Side-chain substitutions in a nanobody against a ribbon-helix-helix antitoxin

The starting design was a 119-residue nanobody, modelled with its three CDR loops and part of its framework against a largely helical surface. Its target was a ribbon-helix-helix domain protein from the FCB group, the antitoxin component of a toxin-antitoxin system.

Target sequence: MNKQMKYLVEGITKDIIAYLMEDNRCDLSTALKEFYNSETFAKLSDESTGLYIESSAYVYEMLKGELKFGEI

Starting nanobody: QVQLVESGGGLVQAGGSLRLSCAASGSTFGWVAVGWYRQAPGKQRELVAAITSFGLPFYADSVKGRFTISRDNAKNTVYLQMNSLKPGDTAVYYCNLLQIRGGKLREYWGQGTQVTVSS

In silico complex, binder last:
Amino acid sequence: MNKQMKYLVEGITKDIIAYLMEDNRCDLSTALKEFYNSETFAKLSDESTGLYIESSAYVYEMLKGELKFGEI
Amino acid sequence: QVQLVESGGGLVQAGGSLRLSCAASGSTFGWVAVGWYRQAPGKQRELVAAITSFGLPFYADSVKGRFTISRDNAKNTVYLQMNSLKPGDTAVYYCNLLQIRGGKLREYWGQGTQVTVSS
């Protein structure tokens, strides 16, 4: 992962953790685990997807969609 | 397998400082975050600080401005610098590592180190 991608992924991660804690009223530990366990993070950290150049809001909408449809 | 060894705990007077270390060994490839949790007698374990594999730190509100998490990649070690310690910081402190292997999140814990802050 190049330096530019690392910077962008880090910025998005910071925002998403804050969004999760606010929206779900959950603690930091829960937010970190939920995000890193997600397919959205897997795609964000995959250089070939290009997802890291999108806004935090865009990526967060993806995560919310995943969590809504990942429930059985 | 990942093994975590905490050190640096002890007895300190209020207002004092301690530096905790968490040394990681074993198959650490794919780690994404290291956190420090604490648990006081009769209380739930709580995350006080975490640092990502990219170096992004997070802090609980109760320790912001007093604790600093950092890492030394060459030593495969994460540190928690605890300043301005209060009796309420008395707890067993645990290191926790999150790793992604085979598309699954794995969690590892150290044995814990006691921090006691006397008034």
């Amino acid at each position: 992962m190049n330096k530019q991608m690392k910077y962008l992924v880090e910025g998005i991660t910071k925002d998403i953790i804050a969004y999760l804690m606010e929206d779900n009223r959950c603690d930091l530990s829960t937010a970190l685990k939920e995000f890193y366990n997600s397919e959205t993070f897997a795609k964000l950290s995959d250089e070939s997807t290009g997802l890291y150049i999108e806004s935090s809001a865009y990526v967060y909408e993806m995560l919310k969609g995943e969590l809504k449809f990942g429930e059985i | 397998q990942v093994q975590l060894v905490e050190s640096g705990g002890g007895l300190v007077q209020a207002g004092g400082s301690l530096r905790l270390s968490c040394a990681a060994s074993g198959s650490t490839f794919g780690w994404v975050a290291v956190g420090w949790y604490r648990q006081a007698p009769g209380k739930q374990r709580e995350l006080v600080a975490a640092i990502t594999s990219f170096g992004l730190p997070f802090y609980a509100d109760s320790v912001k401005g007093r604790f600093t998490i950092s890492r030394d990649n060459a030593k495969n070690t994460v540190y928690l610098q605890m300043n301005s310690l209060k009796p309420g910081d008395t707890a067993v402190y645990y290191c926790n590592l999150l790793q992604i292997r085979g598309g699954k999140l794995r969690e590892y814990w150290g044995q814990g180190t006691q921090v006691t802050v006397s008034s």

Residues are numbered sequentially along each chain, without an antibody numbering scheme. CDR2 lay across the target's K6, E10 and K14, while CDR1 touched the target's Y36. CDR3 met the target's K33, N37 and F41, and the framework rested against the target's L28 and S29.

Every structure and effect described here was computed, and none was confirmed by experiment. Each candidate was made from the best design so far, called the parent, and compared with it. Substitutions always refer to the nanobody.

The first candidate combined F58Y in CDR2 with L98V in CDR3. F58 had nestled among the target's K14, I17, L28 and L32, and L98 had leaned on the target's K33. The pair was strongly disfavored by the calculation, and no reliable binding pose emerged. A hydroxyl may suit that greasy patch poorly, or valine may have been too short.

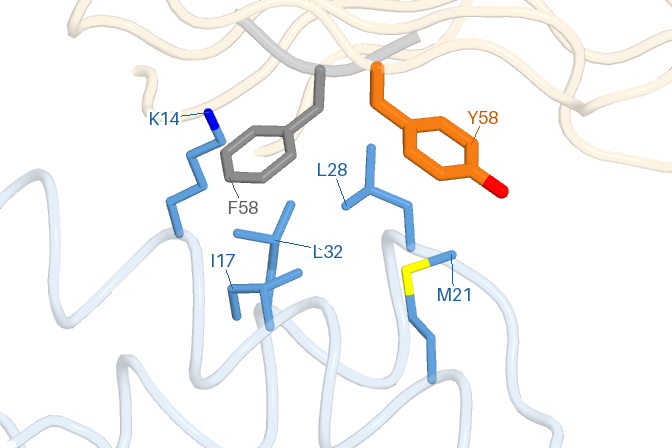
F58Y beside target K14, I17, L28 and L32, with the old side chain gray, the new one orange and target residues blue. Throughout, dashed lines are the polar contacts of just the one model drawn; the text follows the consensus of the predictions, so the two can differ.

L105S replaced a CDR3 leucine that lay against the target's K33 and N37. This candidate underperformed in silico, and its placement was uncertain. In this parent, the small polar serine perhaps offered too little to replace the leucine's packing.

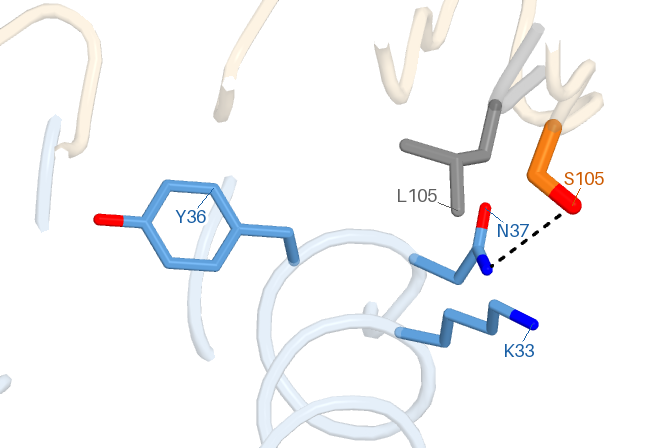
L105S with target K33, Y36 and N37.

Next came F54K with K104Y. In CDR2, F54 had covered the target's M1, K6, V9 and E10, whereas K104 in CDR3 only grazed the target's N37. The combination was predicted to be highly deleterious and could not be docked with confidence. A positive charge near the target's K6 was one possible cause, though the tyrosine could also have contributed.

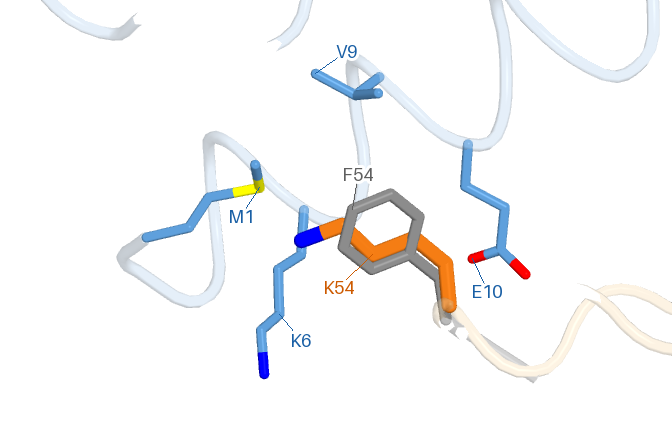
F54K overlaid on the parent's pose, with target M1, K6, V9 and E10.

L56V shortened a CDR2 side chain that spanned the target's E10, T13 and K14. It was computed to be unfavorable. Valine still reached the target's E10 and K14 but missed T13, suggesting that it filled the site less well.

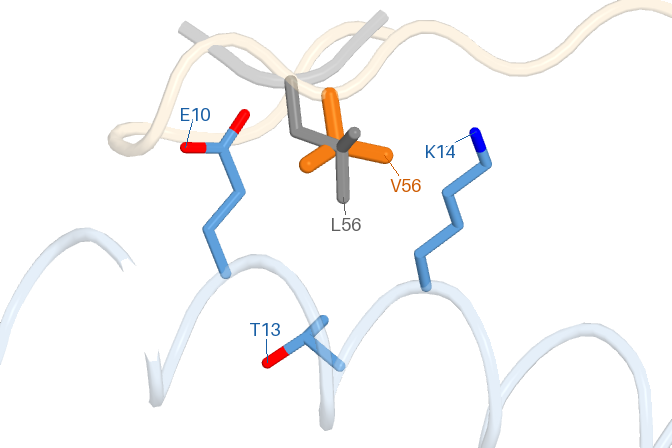
L56V with target E10, T13 and K14.

Another candidate changed the same leucine through L56R and added K104H, at the lysine that brushed the target's N37. It underperformed by a wide margin in silico, leaving no dependable pose. Arginine might have paired with the target's E10, but it might equally have been repelled by the neighbouring K14, and the histidine's part was unknown.

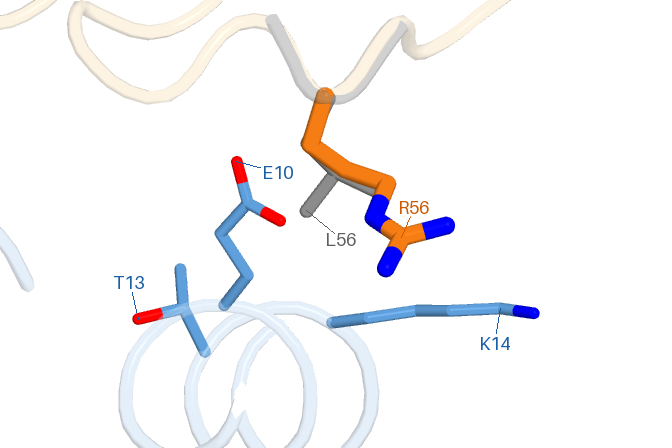
L56R with target E10, T13 and K14.

L56F and L105Q then replaced two leucines, one on the target's E10, T13 and K14, the other on its K33 and N37. The calculation strongly disfavored the pair and settled on no clear arrangement. With the valine and arginine results, this hinted that position 56 suited leucine's size and shape, although only valine had been tested alone.

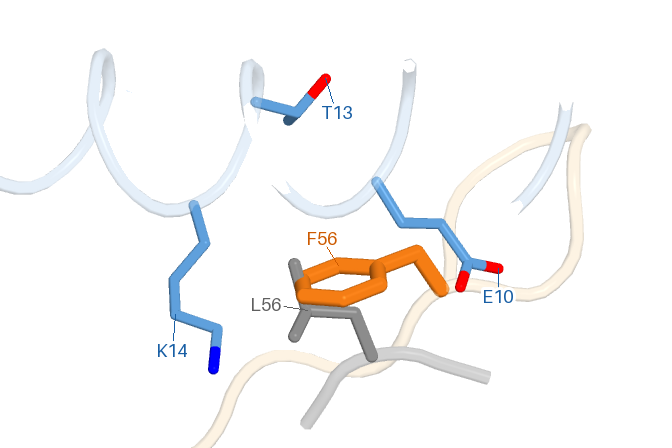
L56F with target E10, T13 and K14.

L98P put proline in place of the leucine touching the target's K33. The effect was computed to be very unfavorable, with no trustworthy pose. Proline restricts the backbone and lacks an amide hydrogen, so it may have distorted the base of CDR3.

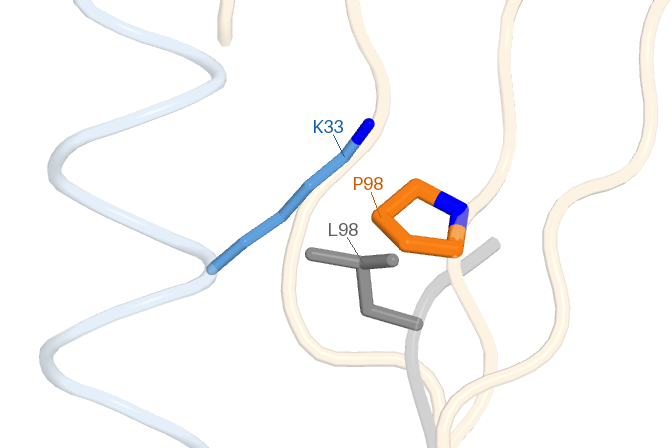
L98P with target K33.

A33L enlarged a CDR1 alanine that had barely reached the target's Y36. This candidate far outperformed the starting design in silico and became the parent. The leucine packed against the target's L32, probably filling hydrophobic space that alanine had left empty. The gain came even though the nanobody's Y37 lost its hydrogen bond to the target's S29 and F54 moved off the target's V9.

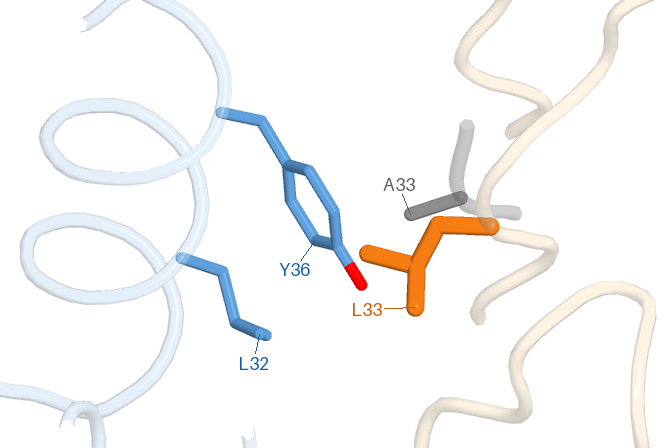
A33L with target L32 and Y36.

L98F placed an aromatic ring where leucine still met the target's K33. It was predicted to be strongly deleterious. The ring lay on the target's Y36 instead, and the nanobody's Y37 stopped packing against the target's S29. The extra bulk may have nudged the framework away.

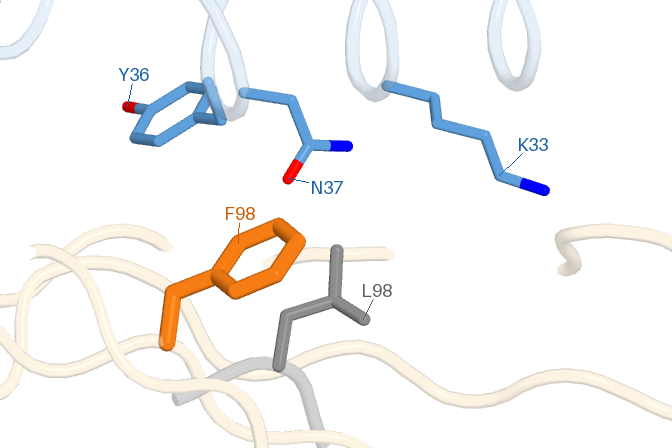
L98F with target K33, Y36 and N37.

S53D and F54G changed adjacent CDR2 residues. S53 had made no lasting contact, while F54 now rested on the target's K6 and E10. The pair was favored by the calculation and was carried forward. D53 packed against the target's K6, a plausible neighbour for an acid, and the G54 backbone hydrogen-bonded to the target's E10. In CDR1, W31 gained contact with the target's K6, V9 and E10, while V32 left the target's Y36. Removing the ring may have made room for tryptophan, but neither substitution was tested alone.

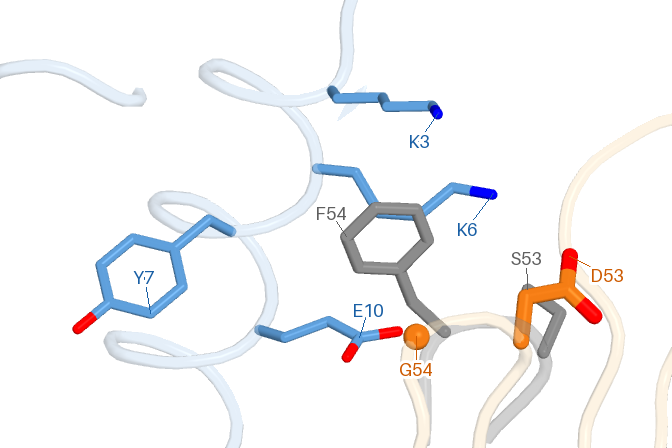
S53D and F54G with target K3, K6, Y7 and E10.

G55N and G103N replaced glycines at the interface's edge, the former skimming the target's E10 and the latter its N37 and A42. Together they underperformed badly in silico. Neither asparagine gained a firm contact. The nanobody's W31 lost the target's K6, V9 and E10, and D53 came close to the like-charged E10. Renewed contacts with the target's Y36 and S29 did not compensate. One or both loops may have needed glycine's flexibility.

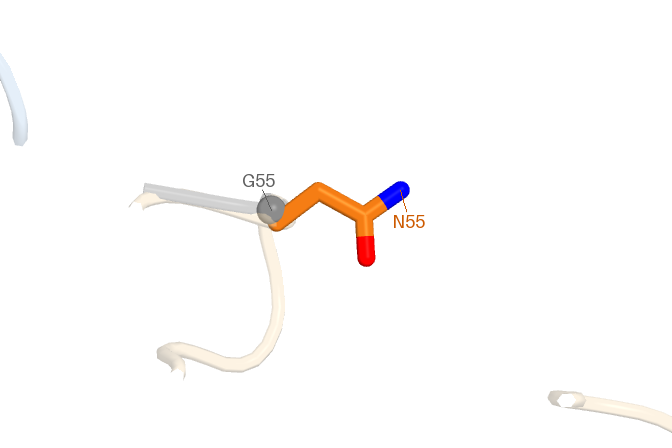
G55N, with no target residue near enough to be drawn.

F58M exchanged the ring among the target's K14, I17, L28 and L32 for a flexible hydrophobic chain. The change was predicted to be neutral, so the parent was kept. Methionine held all of these except L28. Elsewhere, gains such as a backbone hydrogen bond from the nanobody's P57 to the target's K14 apparently balanced some lost packing.

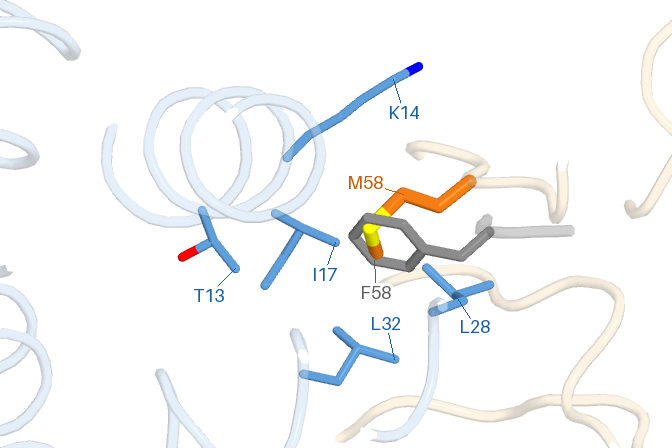
F58M with target T13, K14, I17, L28 and L32.

T52K altered a CDR2 threonine that both packed against and hydrogen-bonded to the target's E10. The calculation disfavored it heavily and gave no credible pose. Although its charge complemented the glutamate, lysine was probably too long for a site that threonine fitted closely.

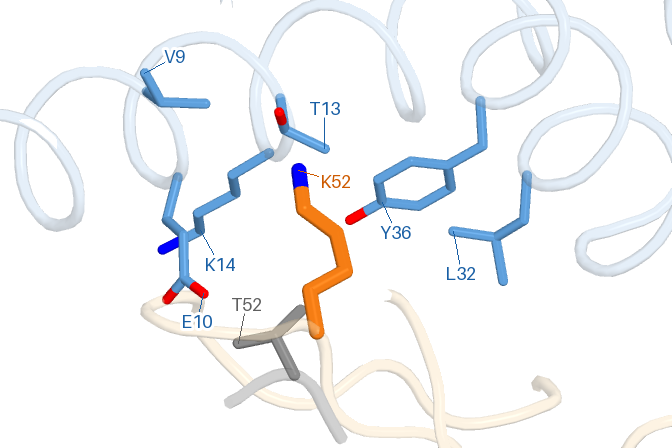
T52K overlaid on the parent's pose, with target E10, T13, K14, L32 and Y36.

L105S was then revisited alongside R106Y. In this parent L105 lay on the target's Y36 and N37, and R106 had no stable partner. The pair was predicted to be beneficial and became the new parent. S105 hydrogen-bonded to the target's N37, while Y106 made no consistent contact. The nanobody's W31 gained a hydrogen bond to the backbone of the target's S45, the D53 backbone bonded to the target's E10, and L98 met the target's Y36, although some packing on E10 and S29 was lost. Since L105S alone had underperformed earlier, the difference could have come from the tyrosine, the altered parent, or both.

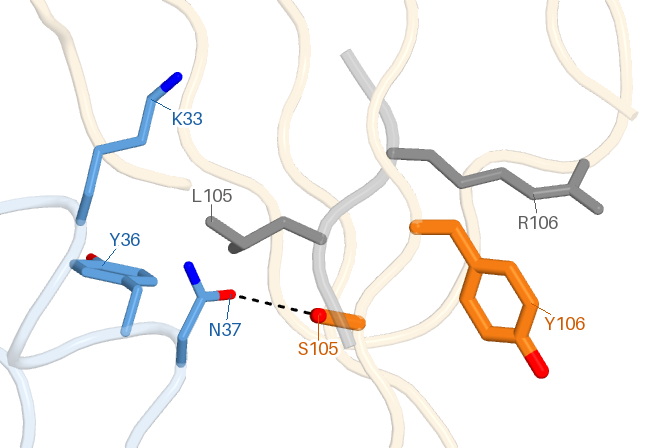
L105S and R106Y with target K33, Y36 and N37.

W31N was paired with G103V. The tryptophan had stretched across the target's K6, V9, F41 and S45, whereas the glycine scarcely touched the target's A42. This was computed to be highly unfavorable. N31 kept the target's F41 and hydrogen-bonded to S45 but no longer covered K6 or V9, and CDR2 lost contacts with the target's K6 and E10. V103 remained peripheral. Losing the broad ring seemed the likelier cause, though it was not isolated.

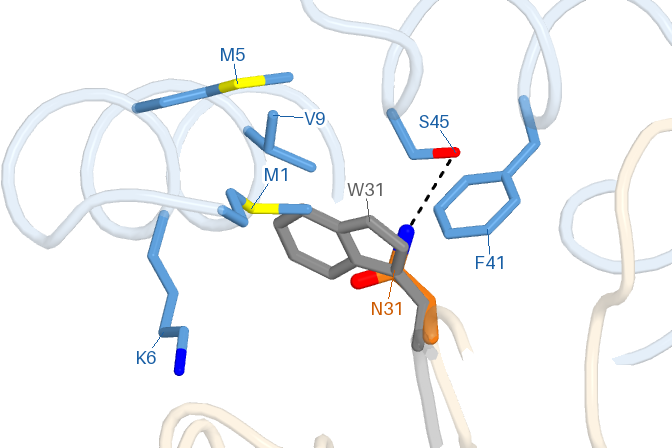
W31N with target M1, K6, V9, F41 and S45.

T52E put an acid in place of the threonine bonded to the target's E10. It fell far short of the parent in silico. E52 touched the target's E10 and Y36, but the hydrogen bond gave way to adjacent negative charges, and the nanobody's W31 and D53 lost contacts too. Repulsion probably contributed, and the lysine result suggested that length was also a problem.

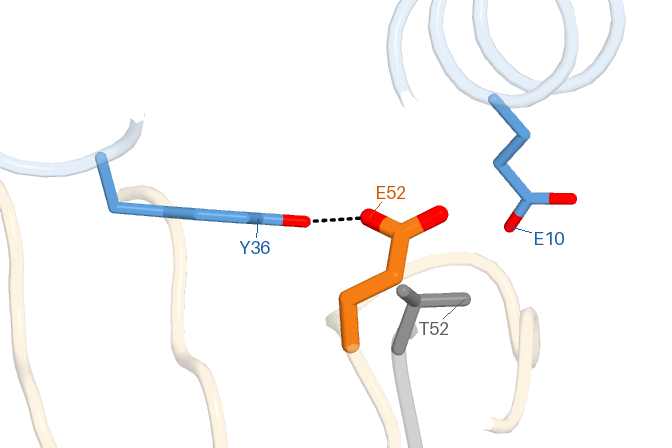
T52E with target E10 and Y36.

The best design overall carried A33L, S53D, F54G, L105S and R106Y. It far outperformed the start in silico, and its interface was predicted with confidence.

Final nanobody: QVQLVESGGGLVQAGGSLRLSCAASGSTFGWVLVGWYRQAPGKQRELVAAITDGGLPFYADSVKGRFTISRDNAKNTVYLQMNSLKPGDTAVYYCNLLQIRGGKSYEYWGQGTQVTVSS

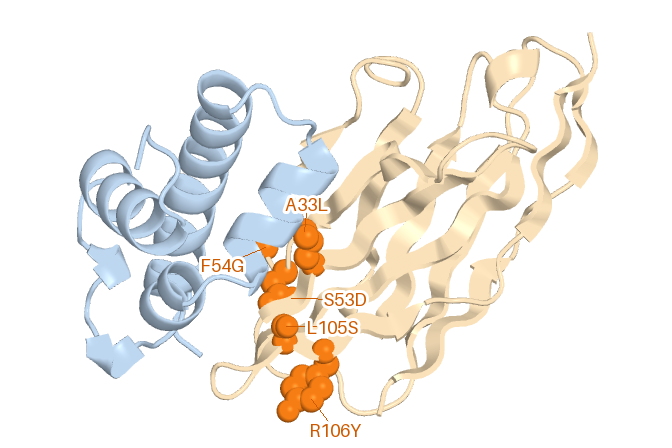
The final complex, with the target pale blue, the nanobody pale orange and side chains that differ from the start as orange spheres.

Against this target, the predictions favored hydrophobic side chains of well-matched size. Leucine at nanobody position 33, against the target's L32 and Y36, gave the clearest single gain. The preferred design also had tryptophan at 31 over the target's K6, V9 and F41, leucine at 56 and 98, and phenylalanine at 58 by the target's I17 and L32, where methionine did about as well. Framework Y37 and L47 met the target's S29, and the nanobody's I100 lay on the target's Y36 and F41.

Among polar contacts, the predictions favored short threonine at 52 and the D53–G54 backbone around the target's E10, with the nanobody's E107 retaining its salt bridge to the target's K33. Serine at 105, facing the target's N37, was favored only alongside Y106 in the later parent. The calculations argued against long charged residues at 52, valine at 56, proline or phenylalanine at 98, and replacing the glycines at 55 and 103 together with asparagine.